Scientist: The target is a Gp84-like domain-containing protein from Caudoviricetes: MTMYEATLVHVVKSVEVNSVNQYGDSVEELLERIETSASARGIEITKFKNIQGNAGDILKNGEIVGYWNIAEVSVVEGELVS

The starting design is a 78-residue minibinder: NEVEVDPKIVEKIIKILEKIIRKILKKLGYKVLRLKAVHRAFEEDGKPILRIRFFIIVYDKKTKEALAPPYMIEIPLN

Predicted starting complex, target first:
Amino acid sequence: MTMYEATLVHVVKSVEVNSVNQYGDSVEELLERIETSASARGIEITKFKNIQGNAGDILKNGEIVGYWNIAEVSVVEGELVS
Amino acid sequence: NEVEVDPKIVEKIIKILEKIIRKILKKLGYKVLRLKAVHRAFEEDGKPILRIRFFIIVYDKKTKEALAPPYMIEIPLN
């Protein structure tokens, strides 16, 4: 079973002041969830151009206030052996 | 759980790790487009820890695609 982990880190001058992890079965699902939550708080999630949508910045009032990344987390199941 | 750490020590550690990371990524055939370090010093179970997260964007010369491999390290300060 393949899972994806989103990590969102909020910063002040390169110091992490908060971090949040979220999990889902697809990058697209995680991105939609993250963007919806951010929009409700007046926070913008951006993507680095020409990347496969796995990283970007977190903005508030046009200023970078954090960074985010989505990575695959693989779970190896012993039950899958036949 | 925030702890105070000498900013000069943190800066030195980050610079060393950045050099190592760039060297490894170059050896793997990547061009580094972004390497941003973010840190936090905190106490866990009475032990001071420095956590450093690297937000990395690389260009893979073989596939001609950009990637964002995550990397985080926690360093005991005792």

Where do they meet?

Colleague: Mostly along the target's strands. Binder His39 pairs its backbone with target Ser14 and Glu16. Binder Val38, Phe55 and Ile57 cover a hydrophobic patch that includes target Val9, Val11, Phe48 and Tyr67. Salt bridges join binder Arg34 to target Asp57, and binder Arg51 and Arg53 to target Glu16. All these structures and binding effects, however plausible, are computed rather than measured.

Scientist: Gain, loss or no change from swapping the binder's arginine 40 to asparagine and isoleucine 57 to methionine?

Colleague: A predicted loss, so the starting design remains our template, the best so far. Asn40 still touches target Glu16, and Met57 keeps target Phe48 while adding Ile51. These contacts don't explain the decline.

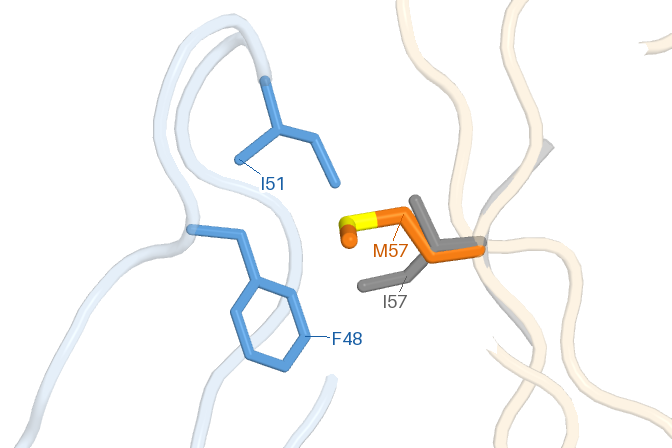
Isoleucine 57 to methionine beside target Phe48 and Ile51, with the old side chain gray, the new orange and target residues blue. These views use one predicted model apiece and draw its polar contacts as dashes; a bond that most other predictions lack is treated as absent in the text.

Scientist: Is weaker binding predicted for valine 38 to phenylalanine with phenylalanine 55 to leucine?

Colleague: Yes, far weaker binding is predicted. The original residues meet target Tyr67 from neighboring strands. The swaps may spoil that fit, but this candidate cannot be placed reliably enough to tell.

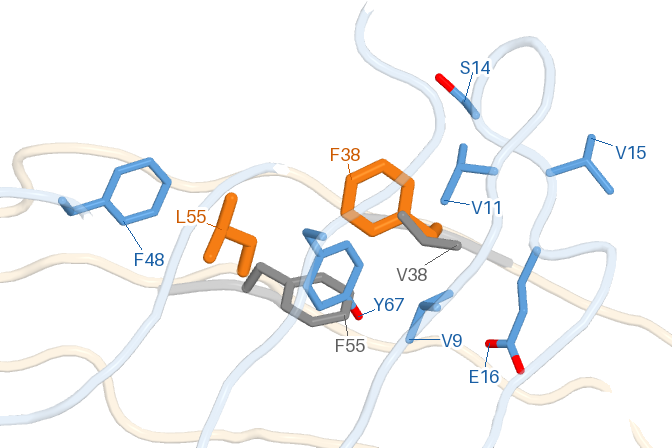
Valine 38 to phenylalanine and phenylalanine 55 to leucine, with target Val9, Val11 and Tyr67.

Scientist: What consequence does proline 70 to phenylalanine have?

Colleague: Predicted binding becomes stronger, and this becomes the template. In the binder's third strand, Pro70 touches target Ala71, whereas Phe70 lies against target Thr7 and Asn69. The ring probably covers more surface, outweighing two lost contacts: binder Lys36's hydrogen bond to target Ser14, and binder Phe55 against target Trp68.

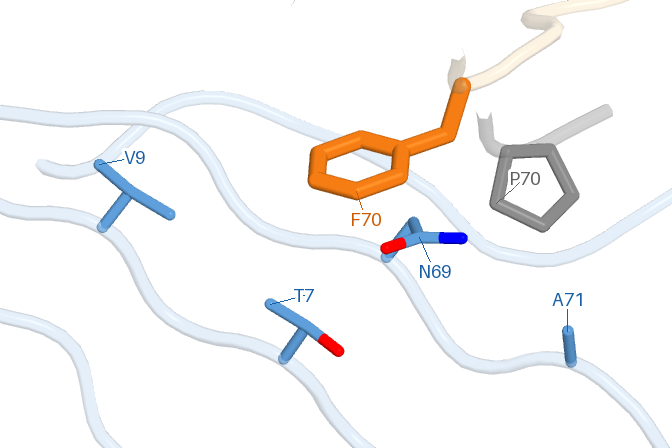
Proline 70 to phenylalanine, with target Thr7, Asn69 and Ala71.

Scientist: Gain, loss or no change from leucine 28 to glutamate and methionine 72 to valine?

Colleague: A predicted gain, and both carry forward. Neither position, in the helix and third strand respectively, steadily touches the target before or after. Elsewhere, binder His39 reaches target Val15, binder Phe55 regains target Trp68, and binder Ala68 makes a backbone hydrogen bond to target Asn69. The benefit seems indirect, and neither swap can be singled out.

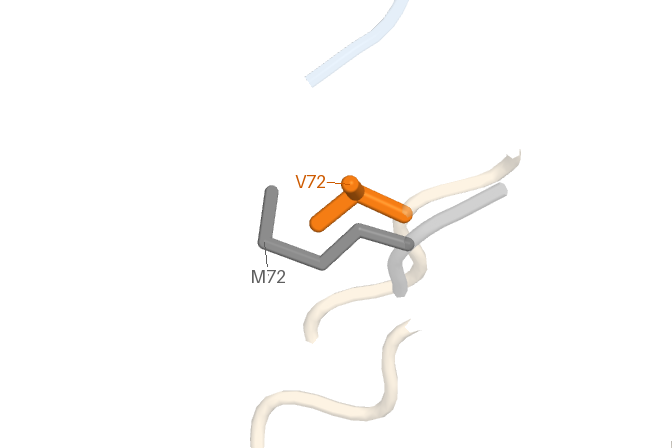
Methionine 72 to valine, with no target residue near enough to draw.

Scientist: Is isoleucine 14 to valine with proline 69 to lysine expected to bind less well than the template?

Colleague: No; better binding is expected, and both join the template. Neither position has a steady target contact, old or new. However, binder Ala68 trades its bond to target Asn69 for backbone pairing with target Gln52, while binder Glu65 stops packing against that glutamine. Removing proline may help the strand pair, though the helix swap could also contribute.

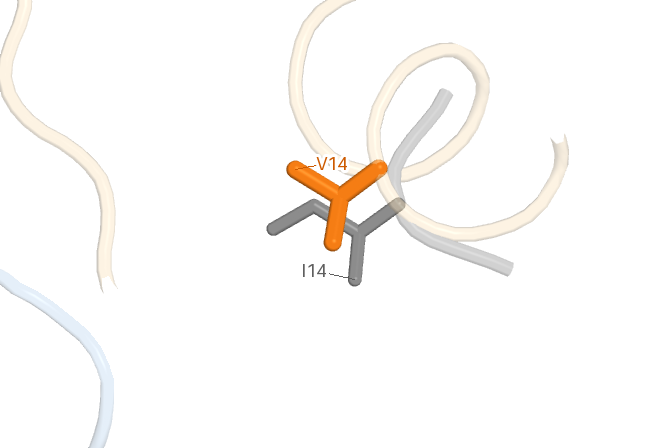
Isoleucine 14 to valine, with no target residue within drawing range.

Scientist: What follows from arginine 34 to glutamate and lysine 36 to arginine?

Colleague: Modelled binding becomes much weaker. Arg34 bridges to target Asp57 and rests on target Phe48 and Tyr67; Glu34 does none of this. Position 36 leaves target Tyr67 and takes over the salt bridge, apparently without compensating. Placing a negative charge near an aspartate may add to the cost.

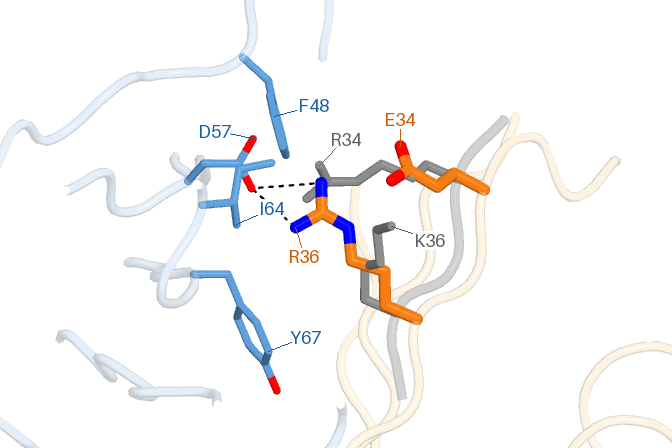
Arginine 34 to glutamate and lysine 36 to arginine, with target Phe48, Asp57 and Tyr67.

Scientist: Gain, loss or no change from leucine 67 to tryptophan?

Colleague: Essentially no predicted change, so the template keeps leucine. Either side chain lies against target Gln52, and the larger ring finds no additional partner.

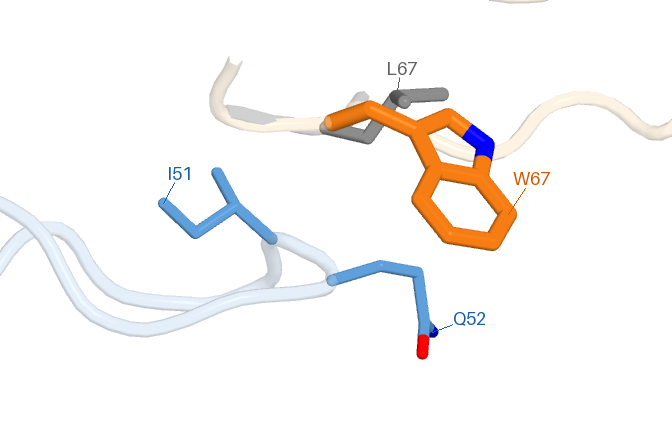
Leucine 67 to tryptophan, with target Ile51 and Gln52.

Scientist: Is weaker binding expected from lysine 36 to proline with phenylalanine 55 to aspartate?

Colleague: Yes, much weaker binding is expected, with no dependable placement of the binder. Both original residues touch target Tyr67. Proline could disrupt the first strand, and aspartate would bring charge onto a hydrophobic patch.

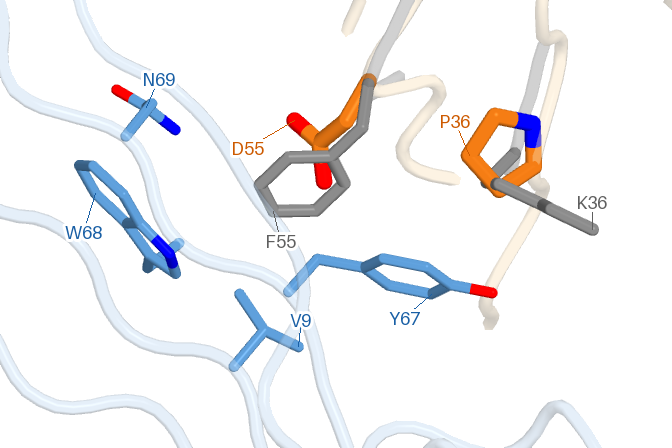
Lysine 36 to proline and phenylalanine 55 to aspartate, with target Val9, Tyr67 and Trp68.

Scientist: What do arginine 40 to glutamine and phenylalanine 70 to glutamate do to binding?

Colleague: It becomes far weaker in the prediction. Gln40 still touches target Glu16. Glu70 hydrogen-bonds to target Asn69 but leaves Thr7, and binder Phe55 loses target Trp68 and Asn69. A polar bond seems a poor substitute for the ring, although both swaps could matter.

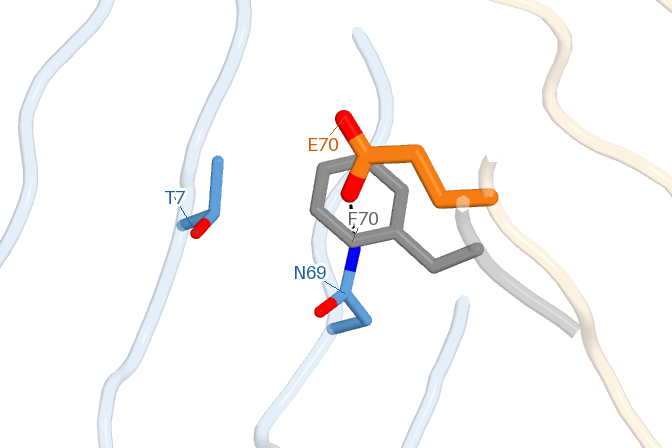
Phenylalanine 70 to glutamate, with target Thr7 and Asn69.

Scientist: Gain, loss or no change from arginine 34 to lysine and histidine 39 to threonine?

Colleague: A computed loss. Lys34 keeps the bridge to target Asp57 but misses target Tyr67. Thr39 preserves the strand pairing but lacks histidine's extra hydrogen bond to the backbone of target Ser14. Charge and backbone pairing alone seem not to match the template.

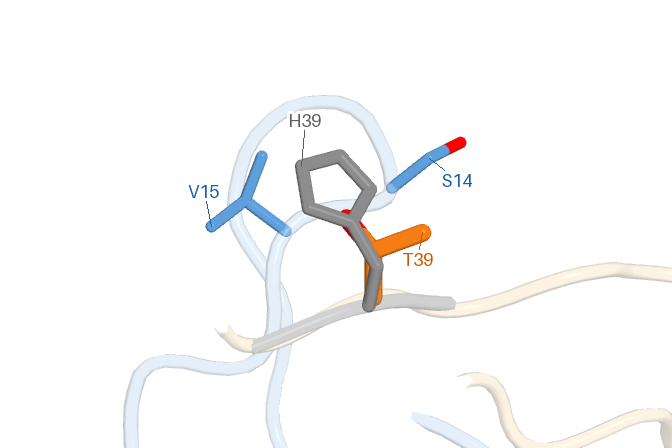
Histidine 39 to threonine, with target Ser14 and Val15.

Scientist: Is a candidate with arginine 40 to threonine and glutamate 65 to glutamine predicted to bind less well?

Colleague: No, comparable binding is predicted, and the template stands. Thr40 maintains contact with target Glu16. Gln65 gives up a hydrogen bond to target Gln52 and only grazes that loop, suggesting the bond is dispensable.

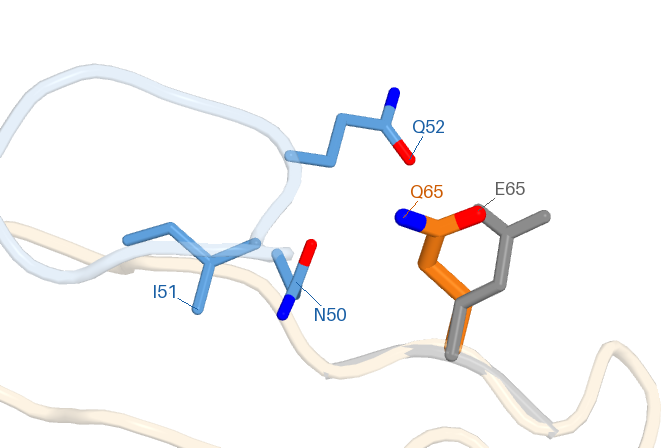
Glutamate 65 to glutamine, with target Asn50, Ile51 and Gln52.

Scientist: What consequence do lysine 36 to proline and leucine 67 to phenylalanine have?

Colleague: Expected binding falls sharply. The positions keep their respective partners, target Tyr67 and Gln52, but binder Phe55 loses target Asn69 and binder Phe70 loses target Thr7. Since position 67 tolerates tryptophan, a strand distorted by proline is the likelier cause.

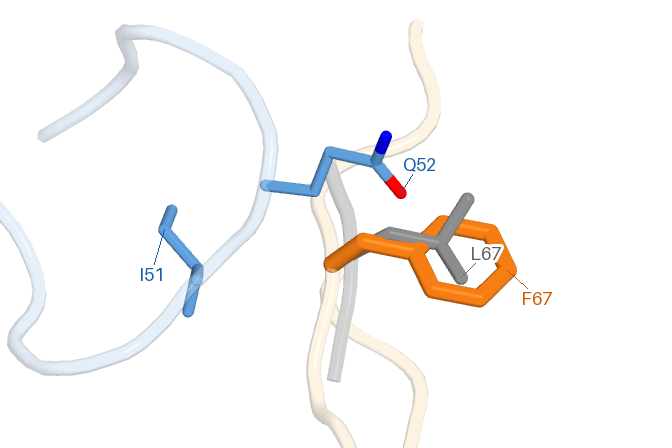
Leucine 67 to phenylalanine, with target Ile51 and Gln52.

Scientist: Gain, loss or no change from phenylalanine 55 to leucine alone?

Colleague: A large predicted loss. Phe55 spans target Val9, Tyr67, Trp68 and Asn69, while Leu55 reaches only target Phe48 and Tyr67. Binder Arg34 also loses its bridge to target Asp57. Leucine is hydrophobic too, so the ring's breadth and flat shape probably matter.

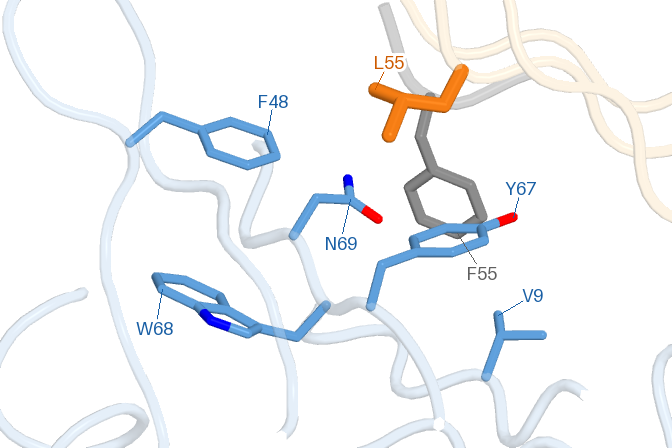
Phenylalanine 55 to leucine, with target Val9, Phe48, Tyr67, Trp68 and Asn69.

Scientist: Is weaker binding predicted for arginine 40 to valine with alanine 68 to leucine?

Colleague: Yes, predicted binding is far weaker. Val40 still touches target Glu16. Leu68 gains contacts including target Phe48, Ile51 and Ala55, but loses backbone pairing with target Gln52, and binder Phe55 and Phe70 both shed contacts. The added bulk may push the third strand out of place.

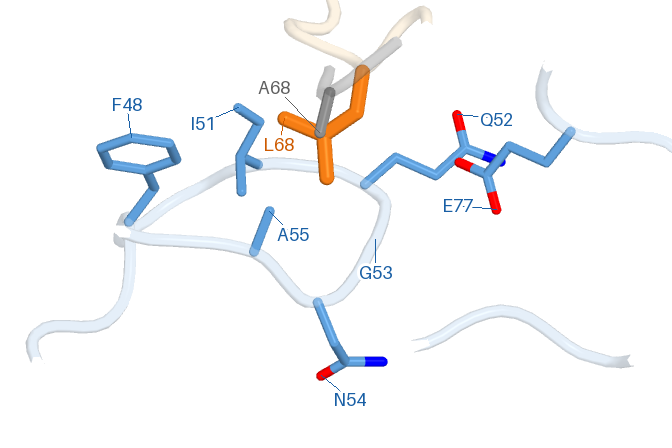
Alanine 68 to leucine, with target Phe48, Ile51, Gln52 and Ala55.

Scientist: What follows from histidine 39 to asparagine and alanine 68 to histidine?

Colleague: Predicted binding becomes weaker. Both positions retain their hydrogen bonds, and His68 adds contact with target Ala55 and Asn69. Yet binder Arg53, Phe55 and Phe70 lose target Ser19, Asn69 and Thr7, respectively. Crowding at position 68 is again plausible, though not isolated.

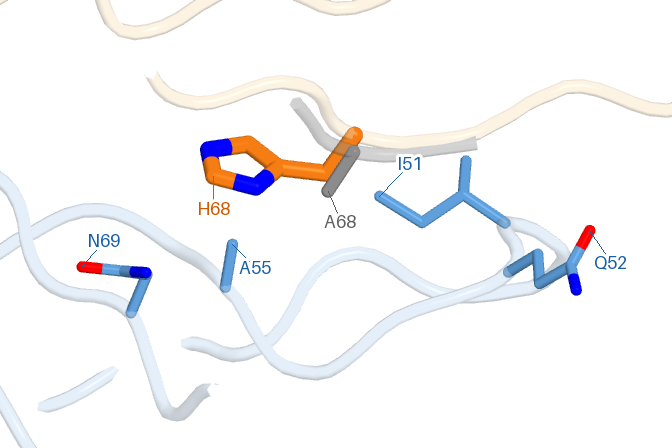
Alanine 68 to histidine, with target Gln52, Ala55 and Asn69.

Scientist: Gain, loss or no change from valine 38 to tryptophan and arginine 51 to asparagine?

Colleague: A large computed loss. Trp38 adds target Val9 and Ser14 to valine's contacts, while binder Arg53 and Phe55 lose that same Val9, as though displaced. Asn51 also drops the salt bridge to target Glu16. Either change could be costly.

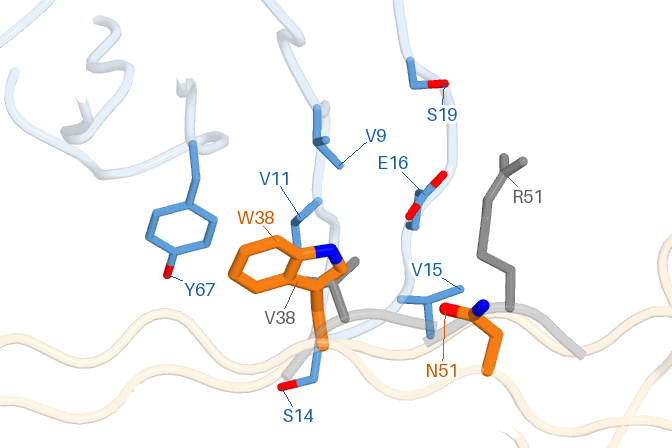
Valine 38 to tryptophan and arginine 51 to asparagine, with target Val9, Ser14 and Glu16.

Scientist: Is arginine 34 to asparagine with arginine 53 to lysine expected to bind less well than the template?

Colleague: Yes, weaker binding is expected. Asn34 has no lasting hold on target Phe48, Asp57 or Tyr67. Lys53 preserves the bonds to target Glu16 and Ser19 but misses Val9. Arginine seems useful at these positions for its packing as well as its charge.

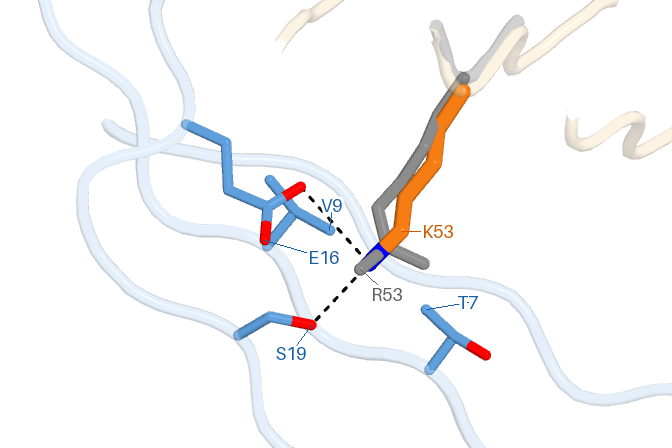
Arginine 53 to lysine, with target Val9, Glu16 and Ser19.

Scientist: What consequence do valine 38 to phenylalanine and isoleucine 57 to aspartate have?

Colleague: Modelled binding becomes much weaker. Phe38 exchanges target Glu16 for Ser14, and Asp57 sets a charge against hydrophobic target Phe48 and Ile51. Binder Phe55 and Phe70 lose target Asn69 and Thr7, respectively. Both crowding and shielding a charge from water could contribute.

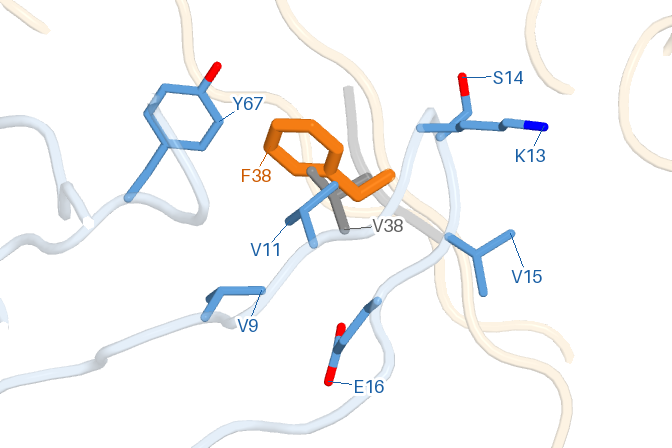
Valine 38 to phenylalanine, with target Val11, Ser14, Glu16 and Tyr67.

Scientist: Gain, loss or no change from arginine 40 to lysine and leucine 67 to phenylalanine?

Colleague: A predicted loss. The positions still touch target Glu16 and Gln52, respectively. Binder Phe55 loses target Asn69, but the contacts otherwise offer little explanation.

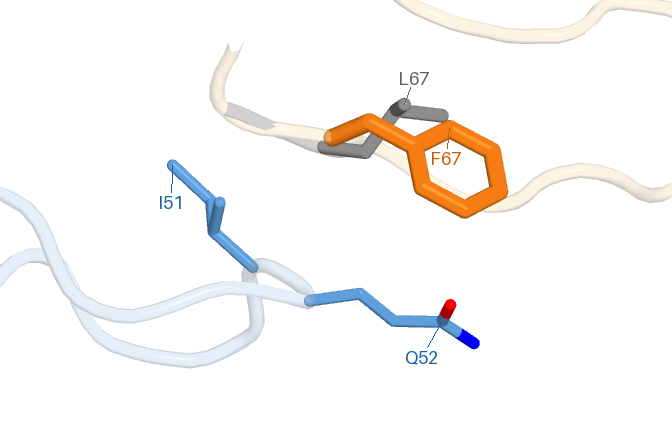
Leucine 67 to phenylalanine beside target Ile51 and Gln52.

Scientist: Which candidate comes out best overall?

Colleague: The one carrying proline 70 to phenylalanine, leucine 28 to glutamate, methionine 72 to valine, isoleucine 14 to valine and proline 69 to lysine. It is predicted to bind far better than the start, with a confidently modelled interface.

Its sequence is: NEVEVDPKIVEKIVKILEKIIRKILKKEGYKVLRLKAVHRAFEEDGKPILRIRFFIIVYDKKTKEALAKFYVIEIPLN

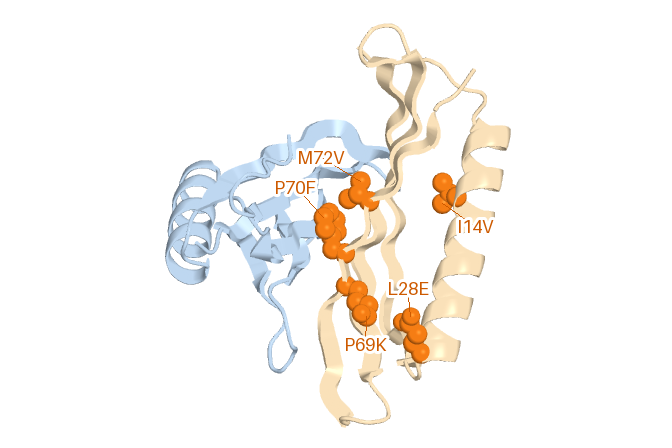
The final complex, with the target pale blue, the binder pale orange and side chains that differ from the start as orange spheres.

Scientist: So what does this target want from a binder?

Colleague: The predictions favor phenylalanine at binder positions 55 and 70, the first over target Val9 and Tyr67, the second over target Thr7 and Asn69. Each is supported by a single swap, while the other preferences rest mostly on pairs and are less certain.

Around those rings, they favor compact Val38, hydrophobic Ile57 and small Ala68 on the binder, with arginine at 34 facing target Asp57 and at 51 and 53 facing target Glu16. Backbone pairing ties binder His39 to target Ser14 and Glu16, and binder Ala66 and Ala68 to target Gln52. Binder positions 40, 65 and 67 tolerate some substitutions.

The predictions argue against proline at binder position 36, negative charge at 34, 55, 57 or 70, and bulk at 38 or 68, where a larger side chain appears to gain contacts at its neighbors' expense.